The target was a bacterial DUF1579 domain-containing protein.

Target sequence: MTDREREFTEQMRNVVLIGNFTIEGRERRDGLPERYEITEVSKLEGDRWRFNARVKYGNVDVTLPVVVPMVWAGDTPMISITDFAIPGLGDEFGARVVFYDNRYAGTWDHGEYGGMMYGTIEPLAGQ

Starting binder: SKLKLDFDVHSKEQFVKMLTLFLDDKDFNVVFFTLMLIMFFAAQNLPEEDAKEIGEKFGDKFKEHIEDLKNQ

Structure prediction before any mutation:
């Protein structure tokens, strides 16, 4: 792994992404709240990365390993999902999410729907 | 305290139970992109036939919820 890859791996250990997402065409322009816990990220083969997303809701507490492609603009990583097809779901998914300076920001799309997502990256153990 | 479901998420039956719990929740905006991540996990880790069945069962509910949020 390169230094930038090692730094990203360390940055994303036991963190929470706290922020908002939007839905285009919605009359209210406010973001809707979102929260994602990431226990770790790992580089796989090629441009693929595994994000271990912890899902806690009610009595559910599981960690899901989700594999996504990442690209780099210099030392800045970006999730780059294009036209990801899930069998039976109908429409495809897309997302472009940059991570920089303890912030995340990007776009999402699913069929005719789409919007933005953005927020901060905070340590789970810190506060 | 920590809460955890007592099931193996690698089995299709247990995965369908998990999706059903999240999709029946009226407070969906907290879990919206979490459900997307769950669907990505299913597509990546289940046989294509099983992932298709899950997508067909929950796809309309997912879009219906996006549309509901859009109209709030």
């Amino acid at each position: 792994m390169t230094d930038r890859e090692r730094e990203f791996t360390e940055q994303m250990r036991n963190v929470v992404l706290i922020g908002n997402f939007t839905i285009e065409g919605r009359e209210r322009r406010d973001g809707l709240p979102e929260r994602y816990e990431i226990t770790e990220v790992s580089k796989l083969e090629g441009d693929r990365w595994r994000f271990n997303a912890r899902v806690k809701y009610g009595n559910v507490d599981v960690t899901l390993p989700v594999v996504v492609p990442m690209v780099w603009a210099g030392d800045t990583p970006m999730i780059s999902i294009t036209d990801f097809a899930i069998p039976g779901l109908g429409d495809e998914f897309g997302a472009r999410v940059v991570f920089y300076d303890n912030r995340y920001a990007g776009t999402w799309d699913h069929g005719e729907y789409g919007g933005m997502m953005y927020g901060t990256i905070e340590p789970l153990a810190g506060q | 305290s920590k809460l955890k479901l007592d099931f193996d998420v690698h089995s299709k039956e247990q995965f369908v139970k998990m999706l059903t719990l999240f999709l029946d929740d009226k407070d969906f905006n907290v879990v919206f992109f979490t459900l997307m991540l769950i669907m990505f996990f299913a597509a990546q880790n289940l046989p294509e036939e099983d992932a298709k069945e899950i997508g067909e069962k929950f796809g309309d509910k997912f879009k219906e919820h996006i549309e509901d949020l859009k109209n709030q």

All structures and effects on binding below were computed from a model's assessment of the interface, and none was measured.

## Variant 1: E67D

The binder's Glu67, in helix 3, hydrogen-bonded to the target's Tyr113. Carrying E67D, the binder was predicted to attach about as firmly, so the starting sequence remained the working design. Asp67 kept the bond and also lay against the ring, suggesting that either length of acidic side chain could reach this tyrosine.

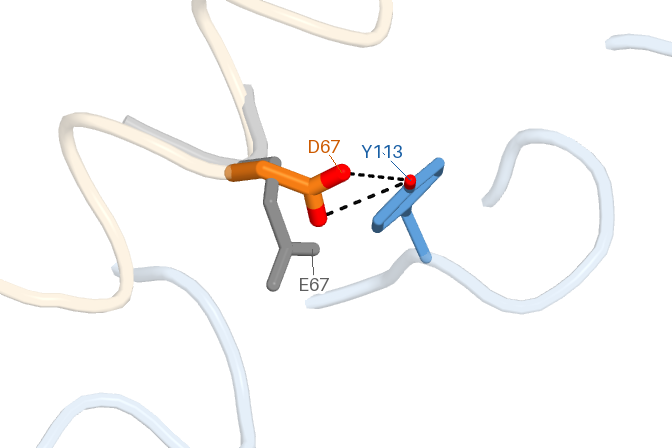
E67D beside target Tyr113, with the old side chain gray, the new one orange and target residues blue. Here and below, any dashes link polar atoms that lie close in one sampled model; the discussion ignores those that don't recur across predictions.

## Variant 2: F41R

Phe41, in binder helix 2, rested on target Leu64 and Pro65. With F41R, the binder was expected to bind about as tightly, and the substitution was dropped. Arg41 touched Pro65 and hydrogen-bonded to its backbone but left Leu64, so a polar gain may have offset a hydrophobic loss.

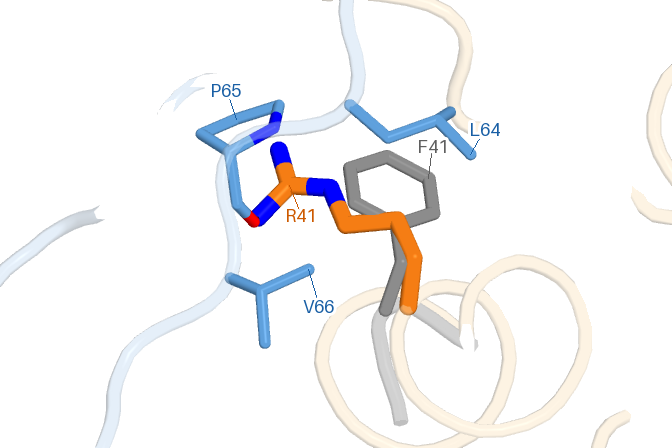
F41R with target Leu64, Pro65 and Val66.

## Variant 3: V31P and F32P

The binder's Val31, in the loop before helix 2, touched target Tyr57, while Phe32 began that helix against target Phe21 and Trp108. When both became proline, predicted binding rose sharply, and this became the working design.

Pro31 now met target Phe21 and Glu34, Pro32 kept the phenylalanine's partners, and binder Phe28 settled onto target Tyr57 and Gly58. Proline restricts the backbone and suits the start of a helix, so the pair may have held this junction in a favorable shape. Neither substitution was tested alone.

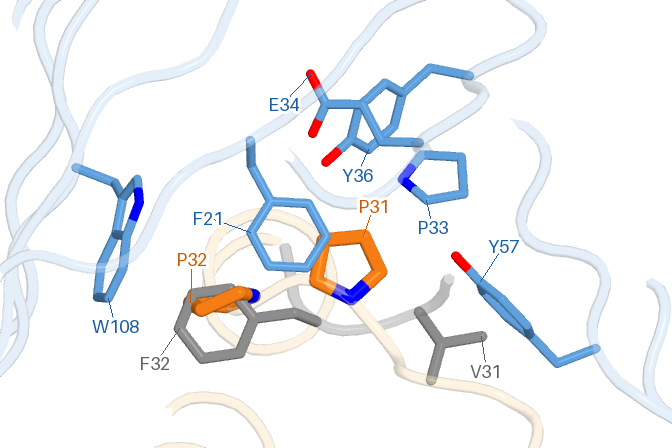
V31P and F32P near target Phe21, Glu34, Tyr57 and Trp108, with the old binder overlaid on the new pose.

## Variant 4: F40I

In the working design, Phe40 of helix 2 sat among target Val66, Val67, Val68, Ile81 and Phe84. Carrying F40I, the binder was predicted to attach more firmly, and the substitution was kept. Ile40 touched only Val66, Ile81 and Phe84, so added contact did not explain the gain. A smaller aliphatic side chain may have fitted this hydrophobic patch more comfortably than a rigid ring.

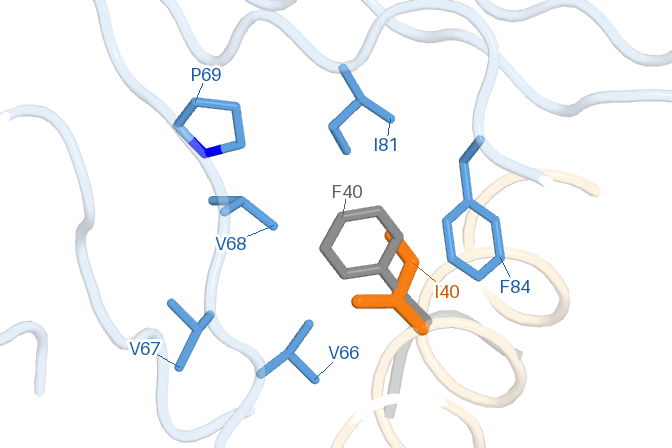
F40I among target Val66, Val67, Val68, Ile81 and Phe84.

## Variant 5: M36L and G55S

Met36 in binder helix 2 contacted target Ile81, Phe93, Gly94 and Ala95, while Gly55 in helix 3 grazed the target's Ile86 to Leu89 loop. With M36L and G55S, binding was expected to be weaker, and neither was kept.

Leu36 retained only Gly94, and Ser55 touched target Leu89 and hydrogen-bonded to the backbone of target Pro87. Lost packing at 36 or crowding at 55 could have been responsible.

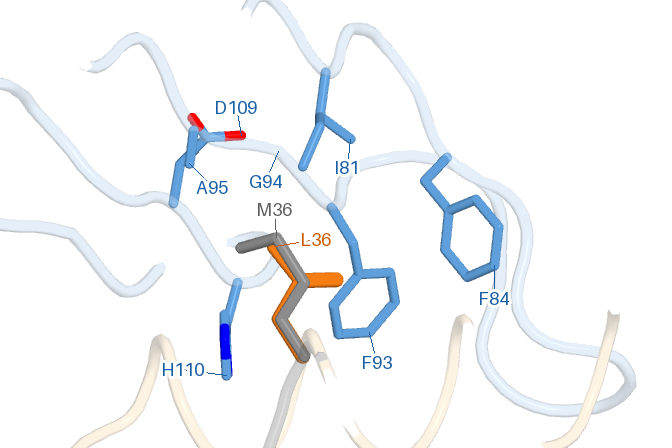
M36L with target Ile81, Phe93, Gly94 and Ala95.

## Variant 6: L5G, F22L, I40M and F41V

Leu5, in the binder's N-terminal loop, brushed target Asp61 and Val62, and Phe22 in helix 1 covered target Val55, Tyr57 and Val60. In helix 2, Ile40 met target Val66, Ile81 and Phe84, and Phe41 met target Leu64 and Pro65. With all four substituted, binding rose according to the model, giving a new working design.

Binder Gly5 and Leu3 both gained backbone hydrogen bonds to the backbone of target Asp61, and Leu22 kept the ring's partners. Met40 exchanged target Val66 for Phe93, while Val41 exchanged target Leu64 for Val66. Shedding bulk may have let the binder's N-terminus lie along the target strand, though no single substitution could be credited.

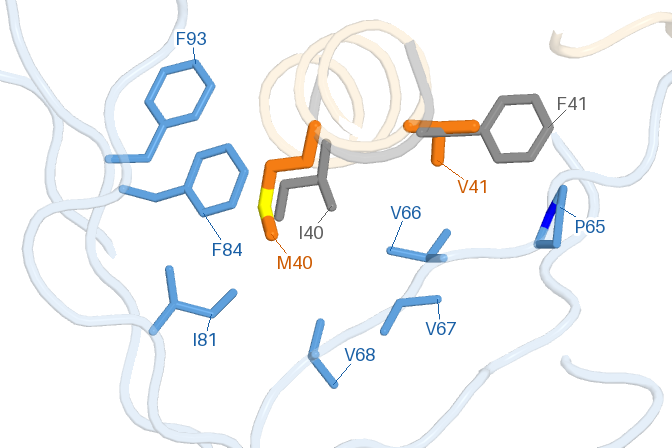
I40M and F41V with target Pro65, Val66, Ile81, Phe84 and Phe93.

## Variant 7: A43I

Ala43, in binder helix 2, touched target Phe84. Carrying A43I, the binder was modelled as attaching with similar firmness, so alanine stayed. Ile43 also reached target Ile86 and Pro87, but binder Ile38 lost target Val55 and Leu64, which may have cancelled the benefit.

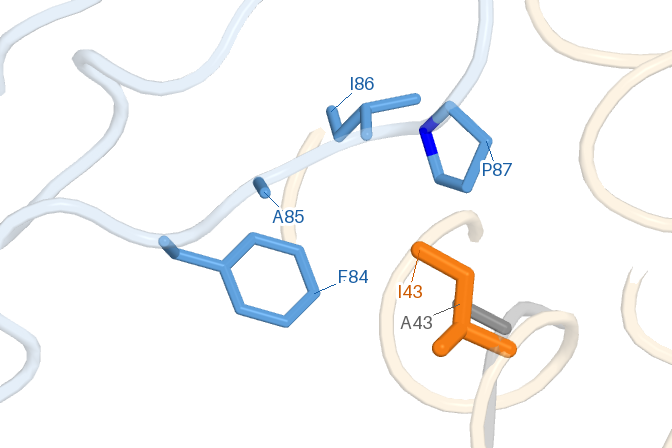
A43I beside target Phe84, Ile86 and Pro87.

## Variant 8: V41M and E56Q

The binder's Val41 lay on target Pro65 and Val66, and Glu56 in helix 3 shared a backbone hydrogen bond with target Gly88. With V41M and E56Q, expected affinity hardly changed, and the pair was set aside. Met41 added target Leu64 to no evident advantage. Gln56 kept the Gly88 bond, as was reasonable for an interaction between main-chain atoms.

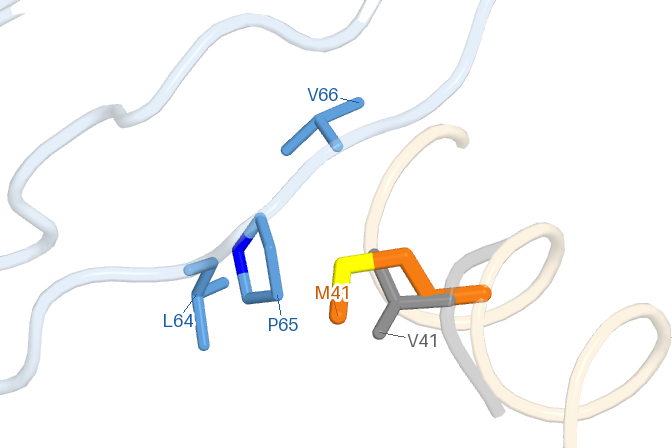
V41M against target Leu64, Pro65 and Val66.

## Variant 9: L37M

Leu37, in binder helix 2, leaned on target Val66. When L37M was tried, computed binding held steady, and leucine was retained. Met37 kept Val66 and reached target Tyr36, apparently an even exchange between hydrophobic side chains of similar size.

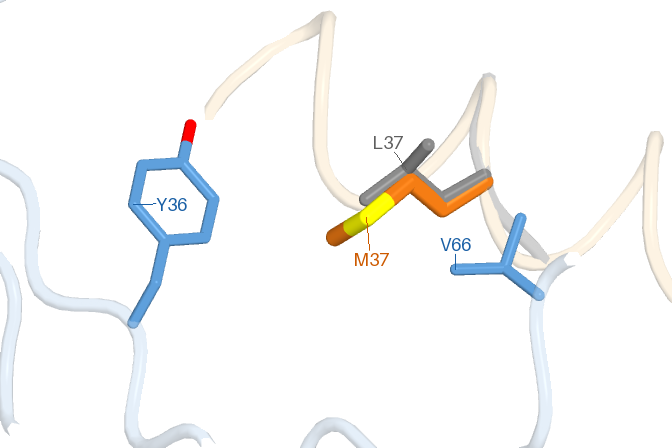
L37M with target Tyr36 and Val66.

## Variant 10: T34V, G55I, L69F and K70D

Thr34 in binder helix 2 skimmed target Tyr36, and Gly55 lay near the target loop around Gly88. At the end of helix 3, Leu69 touched target Phe21, Ile23 and Leu32 and hydrogen-bonded through its backbone to target Arg26, while Lys70 met target Ile23 and Gly25. Carrying all four substitutions, the binder was predicted to attach less firmly, and they were discarded.

Val34 gained packing against target Tyr36 and Tyr57, and Ile55 against target Ile86 and Leu89. Phe69 kept its hydrophobic partners but lost the Arg26 bond, and Asp70 only grazed that arginine. A loosened helix end was one plausible cause. Crowding at 55 was another, since both variants replacing that glycine fared worse.

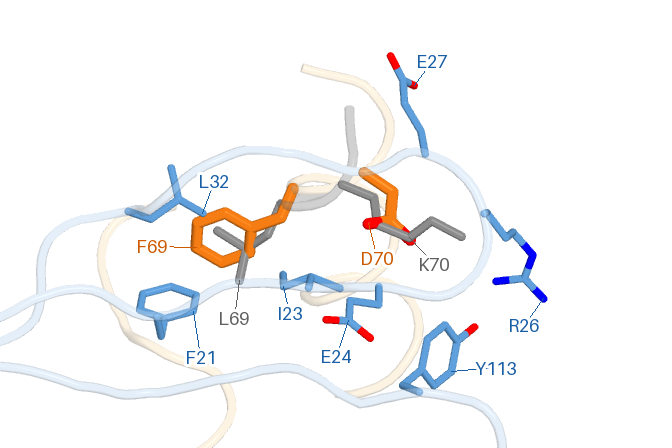
L69F and K70D near target Phe21, Ile23, Arg26 and Leu32.

## Variant 11: S1F, M18F, F28W and P31V

The backbone of binder Ser1 hydrogen-bonded to target Asn59, and Met18 in helix 1 touched target Val60 and Leu64. In the following loop, Phe28 met target Tyr57 and Gly58, and Pro31 met target Phe21 and Glu34. With these four replaced, the binder was expected to bind less tightly, so the working design stood.

Phe1 lost the hydrogen bond, Phe18 added target Val55 and Val62, and Trp28 and Val31 kept their predecessors' partners. Binder Pro32, however, lost target Trp108. Removing Pro31 may have relaxed the junction, although its effect was not isolated.

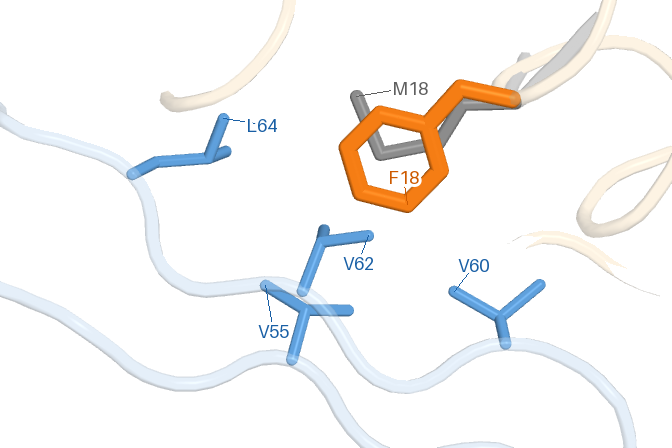
M18F among target Val55, Val60, Val62 and Leu64.

## Variant 12: K4L and M40L

The binder's Lys4 lay against target Asn59 and Asp61, and its Met40 against target Ile81, Phe84 and Phe93. After K4L and M40L, modelled binding stayed about level, and neither was adopted. Leu4 kept only Asp61 and Leu40 only Phe84, which hinted that aliphatic character mattered more than reach at position 40.

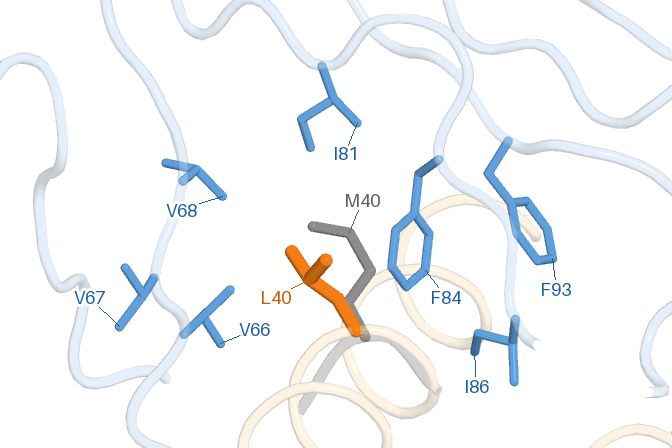
M40L with target Ile81, Phe84 and Phe93.

## Variant 13: F7L and M18F

Phe7, in the binder's N-terminal loop, touched target Val62 and Leu64, and Met18 touched target Val60 and Leu64. Carrying F7L and M18F, the binder was predicted to hold about as firmly, and the working design was unchanged.

Leu7 kept its partners and added a backbone hydrogen bond with target Thr63, while Phe18 again added target Val55 and Val62. A ring at 18 thus seemed tolerable, making it a less likely cause of the decline in variant 11.

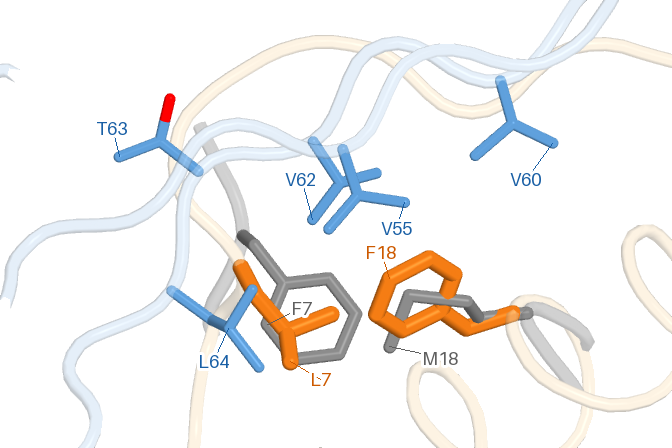
M18F and F7L with target Val55, Val60, Val62, Thr63 and Leu64.

## Variant 14: L22F and V41W

Binder Leu22 contacted target Val55, Tyr57 and Val60, and binder Val41 contacted target Pro65 and Val66. With L22F and V41W, looser binding was expected, and both were rejected.

Phe22 had the same partners, and Trp41 traded target Val66 for Leu64. Farther away, binder Leu3 lost its backbone bonds to target Asn59 and Asp61. The two larger side chains may together have displaced the N-terminus, roughly reversing what happened in variant 6.

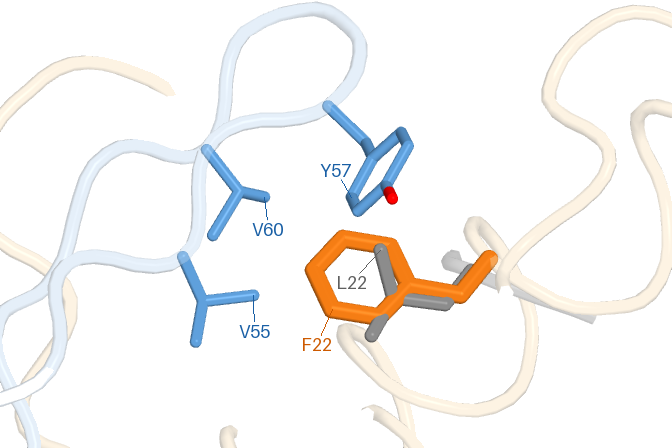
L22F against target Val55, Tyr57 and Val60.

## Variant 15: L69Q

The binder's Leu69 sat on target Phe21, Ile23 and Leu32. When L69Q was tried, predicted binding barely moved, so leucine stayed. Gln69 lost Leu32 but preserved the other contacts and its backbone bond to target Arg26, suggesting that this position did not need a fully hydrophobic side chain.

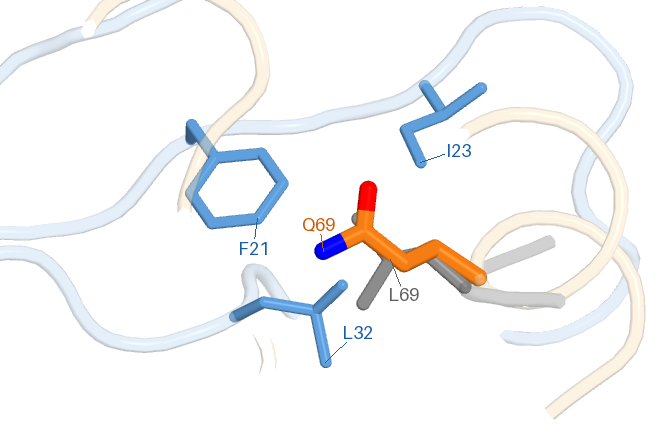
L69Q with target Phe21, Ile23 and Leu32.

## Variant 16: K17E, F28A, M36L and F62I

Lys17 in binder helix 1 had no consistent target partner. Binder Phe28 touched target Tyr57 and Gly58, Met36 touched target Phe93 and Trp108, and Phe62 in helix 3 touched target Phe93 and His110. Carrying the four substitutions, the binder had much the same computed affinity, and none was kept.

Glu17 still made no lasting contact, Ala28 retained Tyr57, Leu36 met Phe93 and target Gly94, and Ile62 retained His110. The rings at 28 and 62 therefore appeared dispensable in this combination.

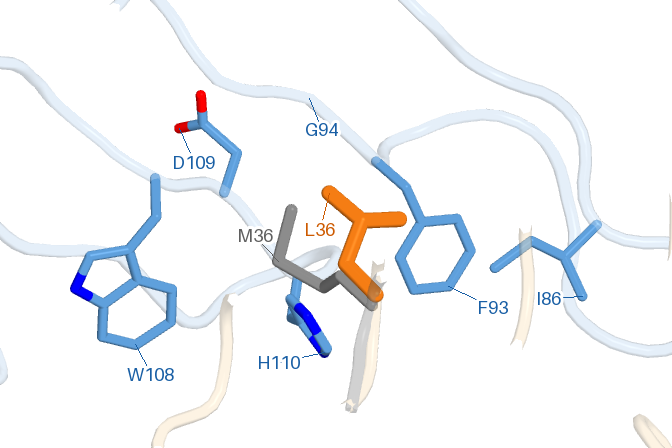
M36L near target Phe93, Gly94 and Trp108.

## Variant 17: N29L and L37F

Asn29, in the binder loop before helix 2, brushed target Phe21, and Leu37 rested on target Val66. With N29L and L37F, the binder was expected to bind about as tightly, and both were left out. Leu29 remained peripheral, while Phe37 added target Tyr36, Ala53 and Val55. There seemed to be room for a ring, but little reward for filling it.

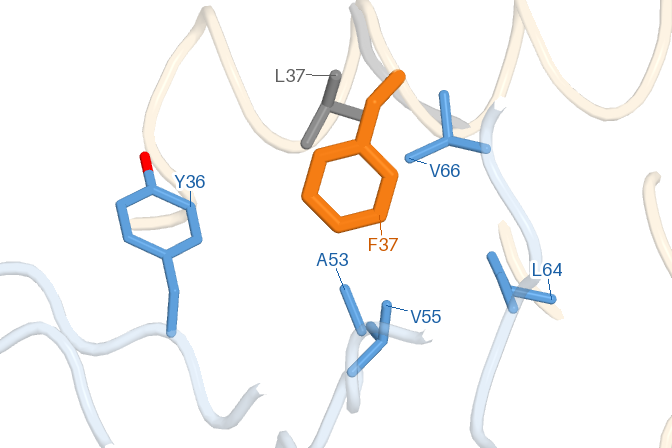
L37F among target Tyr36, Ala53, Val55 and Val66.

## Variant 18: F28V and F33G

The binder's Phe28 lay on target Tyr57 and Gly58, and Phe33 in helix 2 reached target Tyr36, Ala95 and Met117. With both rings removed, binding held steady in the model, and the working design was retained.

Val28 kept Tyr57, whereas Gly33 scarcely reached the target. New contacts from binder Pro31 and Thr34 to target Tyr57 may have compensated, though they did not clearly explain tolerance of so large a loss.

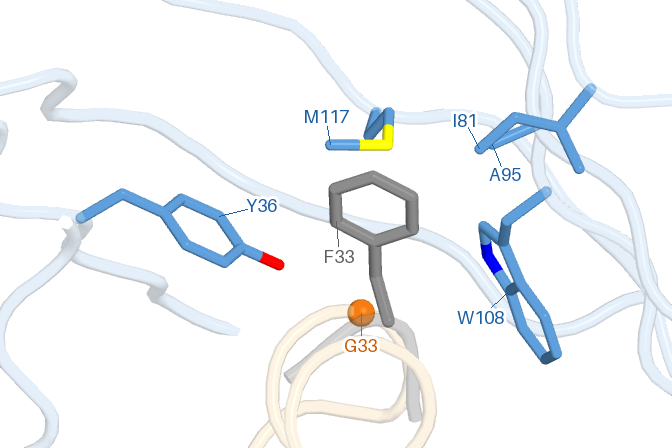
F33G with target Tyr36, Ala95 and Met117.

## Variant 19: D24E, F28A, N29K and M36L

Asp24 in binder helix 1 lacked a stable contact, and Asn29 only grazed target Phe21. Binder Phe28 met target Tyr57 and Gly58, and Met36 met target Phe93 and Trp108. Carrying these substitutions, the binder was predicted to attach with similar firmness, and they were not carried forward.

Glu24 and Lys29 stayed marginal, Ala28 kept Tyr57, and Leu36 touched target Phe93 and His110. This second tolerated appearance of M36L made G55S the likelier culprit in variant 5, although the backgrounds differed.

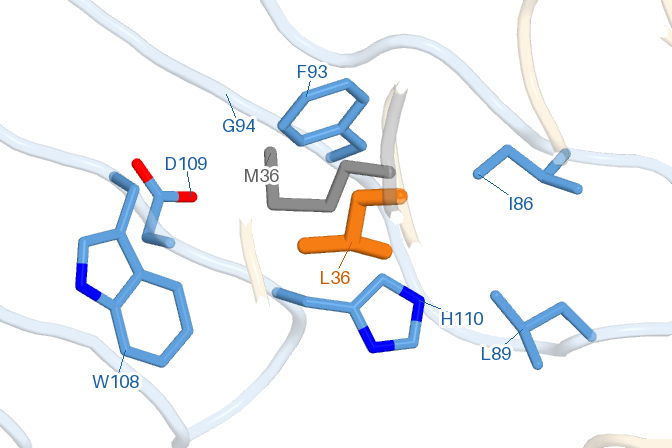
M36L beside target Phe93, Trp108 and His110.

## The final design and what the predictions favored

The best design was variant 6, predicted to bind far better than the start. Relative to that sequence, it carried L5G, F22L, V31P, F32P, F40M and F41V.

Final sequence: SKLKGDFDVHSKEQFVKMLTLLLDDKDFNVPPFTLMLIMMVAAQNLPEEDAKEIGEKFGDKFKEHIEDLKNQ

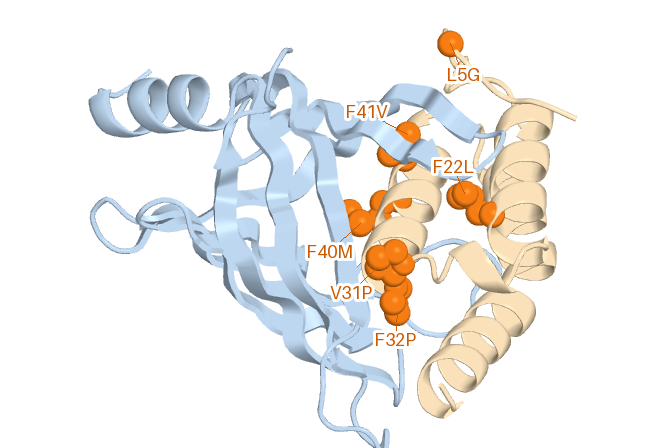
The final complex, with the target pale blue, the binder pale orange and side chains that differ from the start as orange spheres.

The predictions favored a hydrophobic helix 2, entered through Pro31 and Pro32 beside the target's Phe21 and Trp108. That proline pair brought the largest gain. Binder position 40, facing target Ile81 and Phe84, preferred an aliphatic side chain to phenylalanine. Modest hydrophobic residues at 22 and 41, together with Gly5, accompanied backbone pairing of the binder's N-terminus with target Asn59 and Asp61. Helix 3 supplied polar contacts to target Asp91, Tyr113 and Arg26, and accepted aspartate at 67 and glutamine at 69.

The predictions argued against large aromatics at binder positions 22 and 41 together, and against replacing Pro31, adding a side chain at Gly55 or disturbing the end of helix 3, though each warning came from combined substitutions. Extra hydrophobic contact at 37 or 43 brought no predicted gain, so this target appeared to reward backbone shape and fit more than added bulk.